The site on this DUF3786 domain-containing protein from Thermocladium poses a problem of mixed chemistry. Its helical surface displays leucines, a valine, a cysteine and a glycine, with arginines and acidic residues nearby. A binder has to cover the nonpolar part while coping with the charges around it.

Target sequence: MSLLYFDIDEIKAQCDMNYSNYSENGVNYVPCRYSAPGIIRALPYLLKYLGLRASDAGKMVESRFGRIMIKAENDELILWISTDAMQMGFSTGEVARQVALVTRGLLLCLE

Starting minibinder, 63 residues: PSSEEIRAFIKKLKREKDKYSPSESRRVVEAAVEVYVNLHFPGLSEEEKERLIRELAEEILRD

Here is the predicted structure of the unmutated complex.
Amino acid sequence: MSLLYFDIDEIKAQCDMNYSNYSENGVNYVPCRYSAPGIIRALPYLLKYLGLRASDAGKMVESRFGRIMIKAENDELILWISTDAMQMGFSTGEVARQVALVTRGLLLCLE
Amino acid sequence: PSSEEIRAFIKKLKREKDKYSPSESRRVVEAAVEVYVNLHFPGLSEEEKERLIRELAEEILRD
Repeated sequence: MSLLYFDIDEIKAQCDMNYSNYSENGVNYVPCRYSAPGIIRALPYLLKYLGLRASDAGKMVESRFGRIMIKAENDELILWISTDAMQMGFSTGEVARQVALVTRGLLLCLE
Repeated sequence: PSSEEIRAFIKKLKREKDKYSPSESRRVVEAAVEVYVNLHFPGLSEEEKERLIRELAEEILRD
């Protein structure tokens, strides 16, 4: 079990796939970080994409991929993907990649 | 936005989508178009925005 690194264009992503080390409210999760120039501008649109309200930023709440948390911190986007995603038929790596792809699309418009 | 600005946006995304697989291109394009419409057409109804998003994304993904 190890860190997963991947890039989508200028977005650099890092996820800790050892979800047994991370728990919130009795649910394990994969923490991910995304960095790119101006990436935090994407946050309001990512919340909408996930079906969340602006007030849900930083809270672990139900989404289209199971329980998820997204927030901006230190010029990065922080994403927690709960293991609920697997029960809905998504690997956590797949969710991490889909969020990064959507983020890339958002940044292309916002640049 | 002017017609020229919209065409430039379409052209930019047509180039950028080629970096990705077809399913990934769809994700990138749909996200970009949604932002574009919300930024540049804030006075449209939600129904009109959804229609415009669909039409622009379809135009960009054609080819």

The structures and binding effects described here all come from computation, and none has been measured. The binder meets the target through helix 1, helix 2 and the loop between them. Every mutation is in the binder, and each variant is built on and compared with the reference, the best design up to that point.

## Variant 1: A32W and L39F

In helix 2, A32 rests on target G105, while L39 only grazes target Y45, C109 and L110. The pair of mutations brings a predicted loss. W32 spreads over target G105, L106 and C109 and hydrogen bonds to the V102 backbone, and F39 meets L110. However, the binder shifts, breaking the salt bridge from its E24 to target R97 and the hydrogen bond from its K12 to the target L108 backbone. The added bulk may displace it.

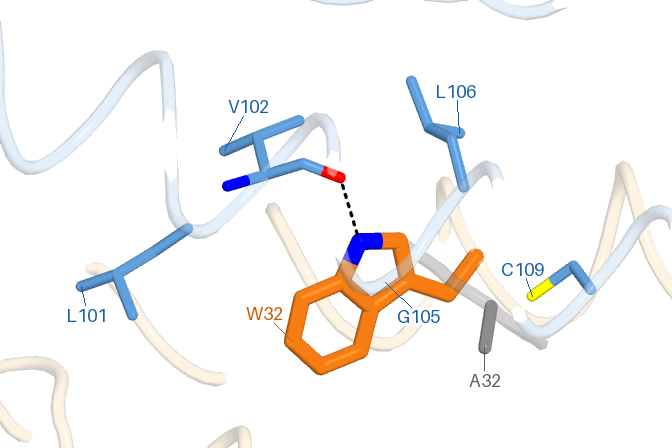
A32W near target L101, V102, G105, L106 and C109, with the old side chain gray, the new one orange and target residues blue. In every panel, a dashed line is a polar contact in that particular model; the description keeps to bonds found in a majority of the models.

## Variant 2: K19Y and Y20F

K19 in helix 1 forms a salt bridge with target D9 and sits near the like-charged R104, while Y20 in the loop lies against target I8 and L101. The predicted loss is large, and the binder cannot be placed reliably. Losing the lysine's charge or the tyrosine's hydroxyl could each contribute.

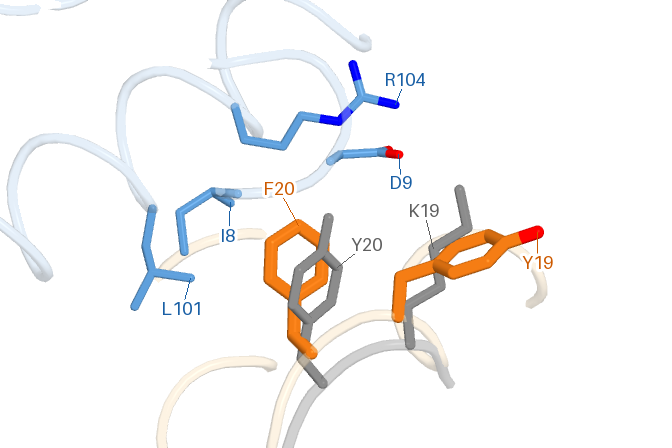
K19Y and Y20F laid onto the reference pose, with target I8, D9, L101 and R104.

## Variant 3: R27I

R27 in helix 2 hydrogen bonds to target Q98 and touches L101, but lies close to another positive charge, target R64. Isoleucine gives a predicted gain and is carried into the reference. I27 sits against target Q98, L101 and V102. Relief from repulsion and better nonpolar coverage probably outweigh the lost hydrogen bond.

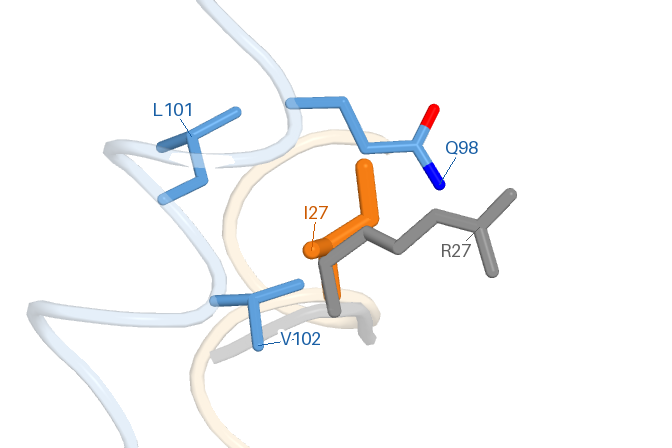
R27I with target Q98, L101 and V102.

## Variant 4: Y20Q and A32Q

Y20 covers target I8 and L101, and A32 faces target G105. With glutamine at both, a large predicted loss follows and no dependable binding arrangement emerges. The variant removes a ring from nonpolar neighbors and puts a longer, polar group where an alanine sat, and either could be costly.

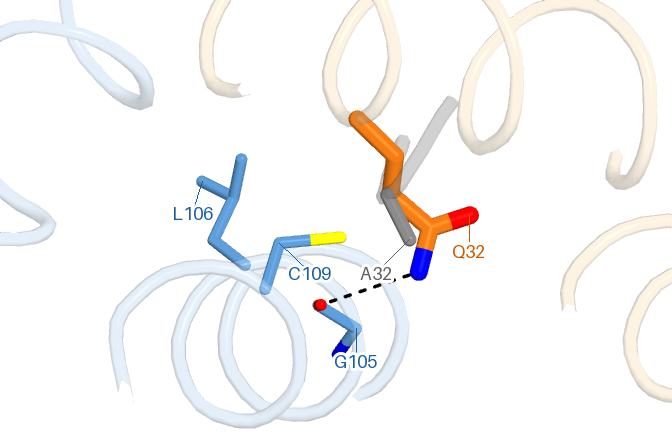
A32Q with target G105, L106 and C109.

## Variant 5: E24F

E24 in helix 2 pairs with target R97 and leans on L101. This mutation alone causes a large predicted loss, leaving the binder's position uncertain. Phenylalanine cannot form the salt bridge, and its ring may be a poor fit for the space the glutamate fills.

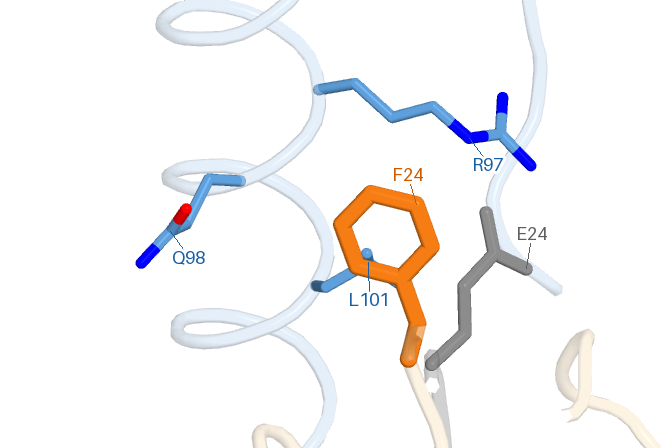
E24F laid onto the reference pose, with target R97, Q98 and L101.

## Variant 6: L13Y and A32G

L13 in helix 1 touches target L108, and A32 touches target G105. Together the mutations yield a predicted gain, and both join the reference. Y13 contacts target L108 and C109 and hydrogen bonds to the backbone of G105 and C109, while G32 only skims G105 and C109. Removing the alanine's methyl plausibly makes room for the tyrosine, though this variant cannot separate their effects.

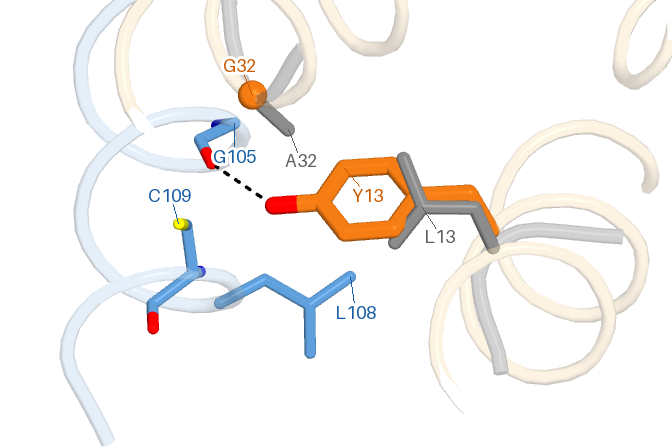
L13Y and A32G with target G105, L108 and C109.

## Variant 7: Y13V

Y13 bonds to the target backbone at G105 and C109 and lies against L108 and C109. Valine here produces a large predicted loss. V13 has no lasting contact with the target, and binder A31 and Y36 lose touch with target L106 and C109, respectively. The tyrosine's reach and hydroxyl appear to anchor this part of the interface.

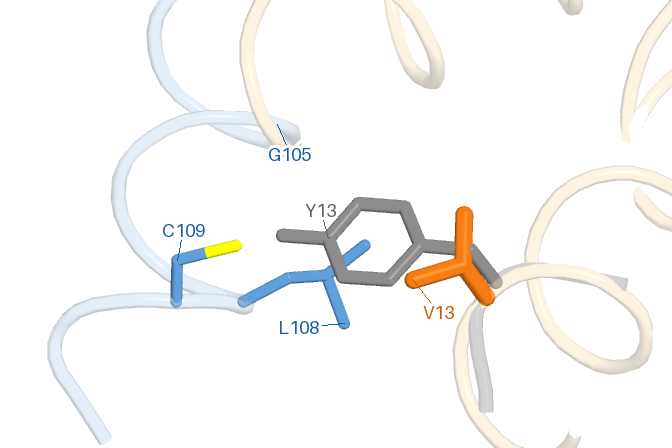
Y13V with target G105, L108 and C109.

## Variant 8: S23A and V35L

Both positions are in helix 2, where S23 makes no persistent target contact and V35 sits among target Y45, L106, C109 and L110. The result is a predicted gain, so the reference takes both mutations. L35 keeps the same partners, A23 stays off the target, and binder A31 loses contact with target G105. Leucine may fill the nonpolar patch better and alanine may favor the helix, but neither is tested alone.

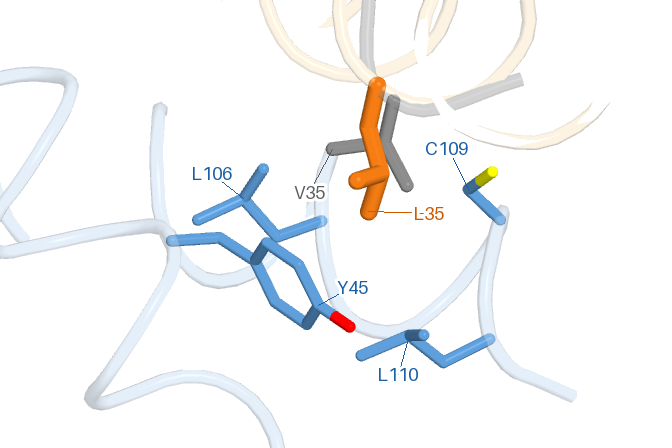
V35L with target Y45, L106, C109 and L110.

## Variant 9: V29I and L35F

V29 in helix 2 has no regular target partner, whereas L35 occupies the patch formed by target Y45, L106, C109 and L110. This variant shows a predicted loss. F35 meets the same residues, I29 remains off the target, and binder A31 picks up target Y49. These contacts do not explain the loss, which could reflect the ring's shape or an effect of I29 within the binder.

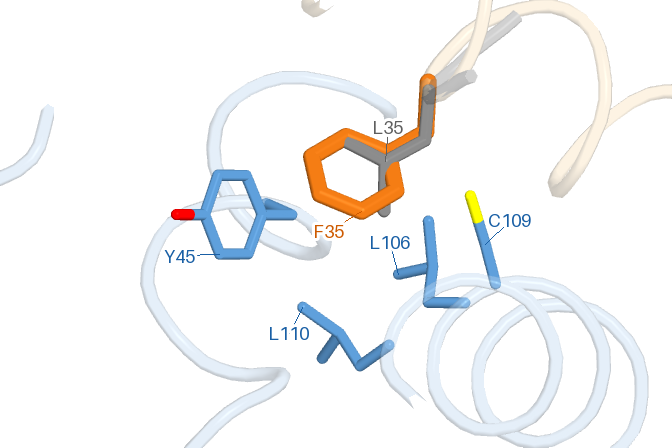
L35F with target Y45, L106, C109 and L110.

## Variant 10: E16A

E16 in helix 1 forms a salt bridge with target R104 and touches L108, but also lies near the negative target D9. Predicted binding is essentially unchanged, and the reference keeps E16. A16 only brushes target L108. Elsewhere, binder Y20 gains a hydrogen bond to target D9, and binder A31 and E34 reach target Y49. These additions, with the removal of repulsion, may offset the missing salt bridge.

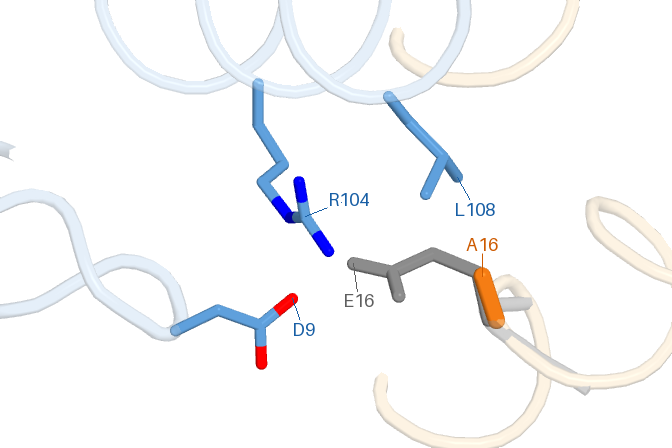
E16A with target D9, R104 and L108.

## Variant 11: Y13N and L35R

Y13 hydrogen bonds to the target backbone and touches target L108, while L35 fills the patch around target L106. Replacing both leads to a large predicted loss. N13 loses the backbone bonds and hardly reaches L108, and R35 keeps the leucine's partners but brings a charge among them. Either could hurt, and Y13V already shows that a short residue at 13 can be enough.

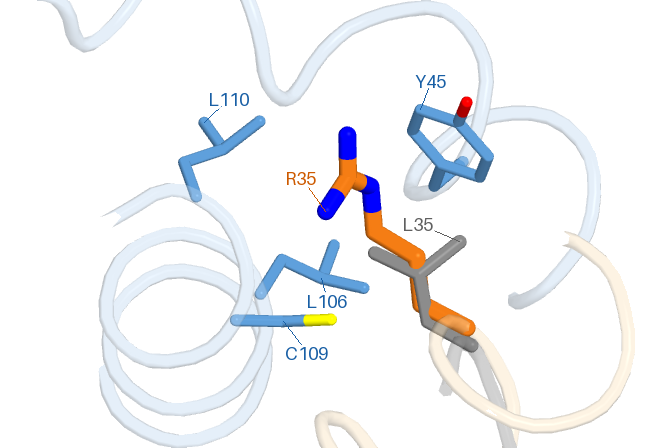
L35R with target Y45, L106, C109 and L110.

## Variant 12: E24D

E24 makes its salt bridge with target R97 while touching L101. Shortening it by one methylene gives a predicted loss. D24 retains both interactions, so the contacts offer no clear explanation. The shorter side chain may reach the arginine with poorer geometry, and aspartate is generally less favorable in a helix.

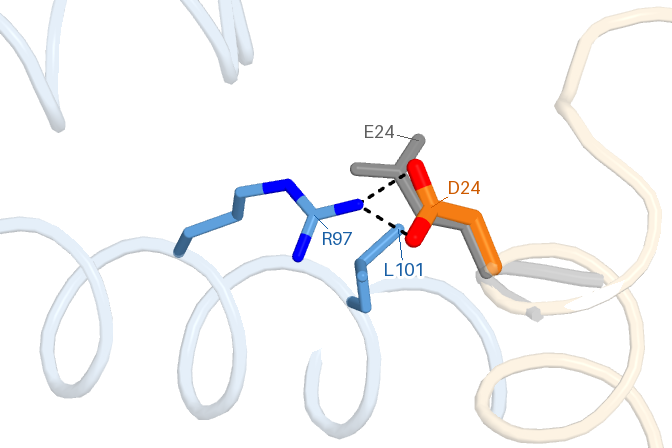
E24D with target R97 and L101.

## Variant 13: E16K and Y20I

E16 lies between the opposite charges of target D9 and R104 and touches L108, while Y20 covers target I8 and L101. A predicted loss results. K16 keeps only the L108 contact, I20 falls away from the target, and binder K19 loses its salt bridge to target D9. Binder F9, V28 and A31 gain contacts with target C109, G105 and Y49, respectively. Since E16A is tolerated, the added positive charge or the missing ring is a likelier cause than removal of the acid.

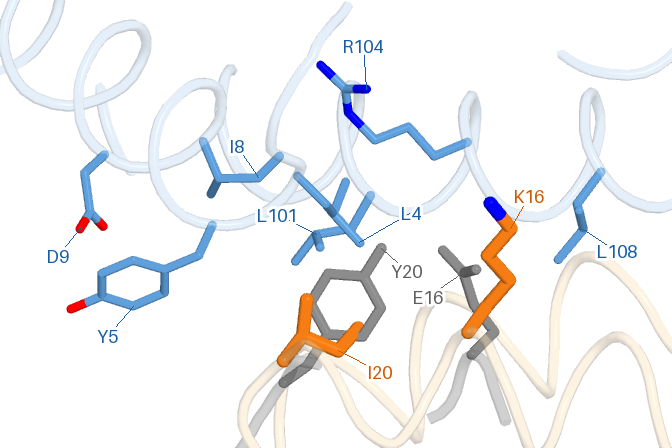
E16K and Y20I with target L4, Y5, I8, D9, L101, R104 and L108.

## Variant 14: Y20W and L35W

Y20 spans target I8 and L101, and L35 contacts target Y45, L106, C109 and L110. Tryptophan at both positions comes with a predicted loss. W20 leaves target L101 and lies against I8, D9 and R104, while W35 keeps the leucine's partners. The uncovered L101 or crowding at 35 could be responsible.

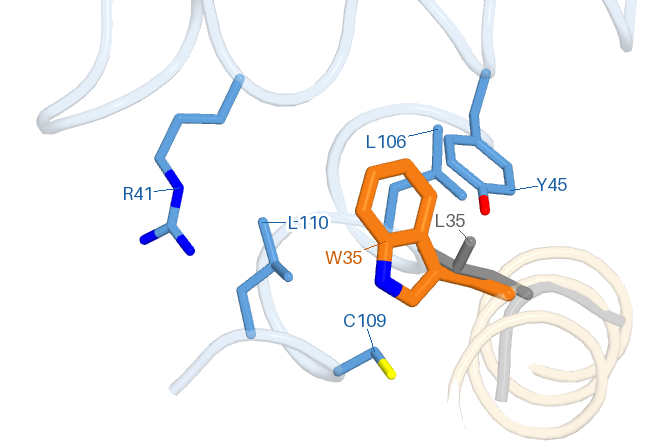
L35W with target R41, Y45, L106, C109 and L110.

## Variant 15: G32A

G32 makes only glancing contact with target G105 and C109. Restoring the starting alanine causes a large predicted loss. A32 rests on target G105 and binder F9 reaches target L108, but binder Y13 loses its backbone hydrogen bonds and its L108 contact. A methyl that is acceptable alongside L13 apparently obstructs Y13, which suggests that the glycine's value lies in the space it leaves.

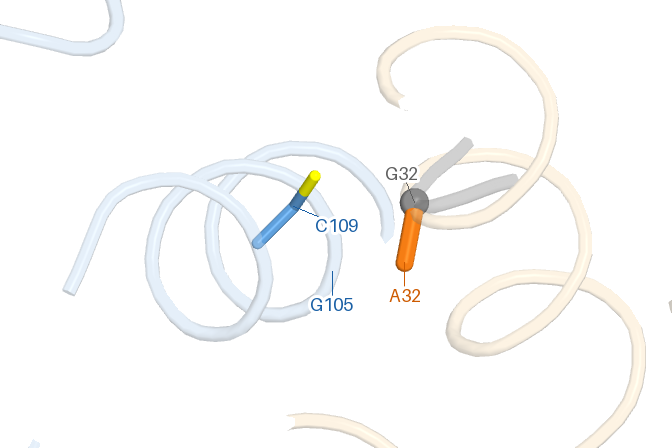
G32A with target G105 and C109.

## Variant 16: A31G and L35M

A31 in helix 2 touches target V102, and L35 sits in the patch around target L106. The outcome is a predicted loss. G31 only grazes target V102, G105 and L106, while M35 keeps all the leucine's partners. Adjacent glycines at 31 and 32 may weaken the helix, or the flexible methionine may fit less snugly.

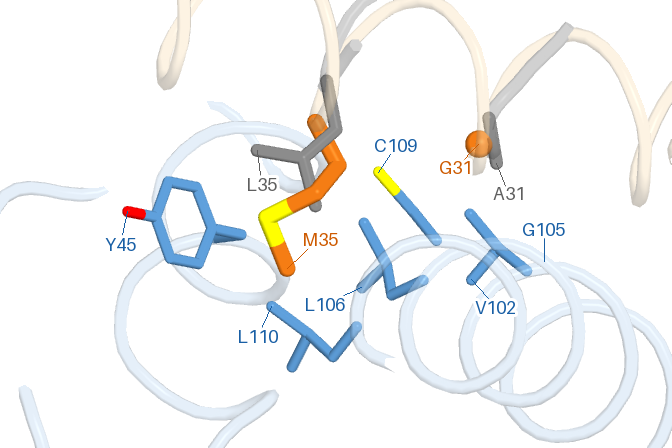
A31G and L35M with target Y45, V102, G105, L106, C109 and L110.

## Variant 17: A31F

A31 presents its methyl to target V102. Enlarging it to phenylalanine results in a predicted loss. F31 keeps V102 and adds target Y49, and binder E16 gains contact with target R104. The extra contacts do not account for the outcome, though the ring may be too bulky to sit comfortably.

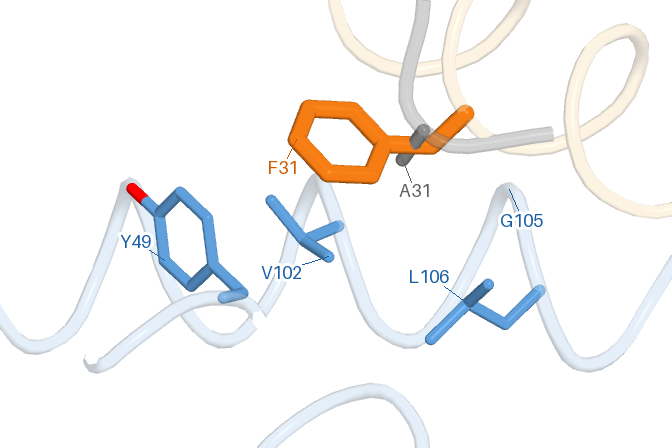
A31F with target Y49, V102, G105 and L106.

## What the target favors

The best design is variant 8, which carries L13Y, S23A, R27I, A32G and V35L. It shows a large predicted gain over the start, and its interface is modelled with confidence.

Final sequence: PSSEEIRAFIKKYKREKDKYSPAESRIVVEAGVELYVNLHFPGLSEEEKERLIRELAEEILRD

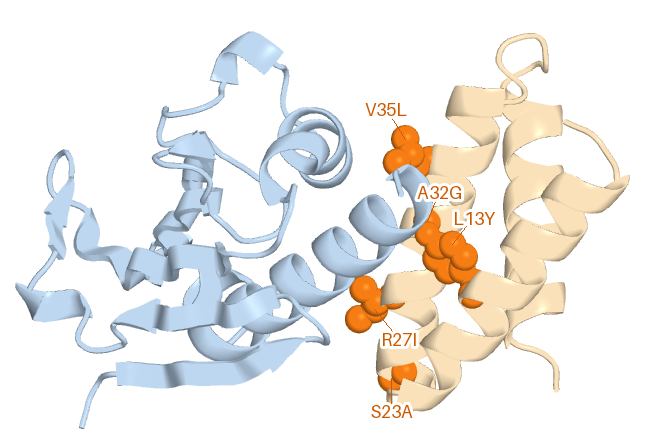
The final complex, with the target pale blue, the binder pale orange and side chains that differ from the start as orange spheres.

The predictions favor a tyrosine at binder position 13, bonding to the target backbone at G105 and C109, together with a glycine at 32 that appears to give it room. Shortening the tyrosine or adding even a methyl at 32 carries a large predicted cost.

Along helix 2, they favor nonpolar side chains of modest size: isoleucine at 27 against target L101 and V102, alanine at 31 against V102, and leucine at 35 among Y45, L106, C109 and L110. Binder V28 and Y36 add coverage of target L101 and C109. The preference at 35 is less certain, because every mutation there comes with another.

Among the charges, glutamate at 24 is favored for pairing with target R97, over both aspartate and phenylalanine, whereas E16 can become alanine with little predicted effect. Binder K19 pairs with target D9 and Y20 covers target I8 and L101. Both seem worth keeping, although neither is changed alone.

The predictions argue against a positive charge at 27 near target R64, bulk at 31 or 32, and adding aromatic rings merely to touch more of the target.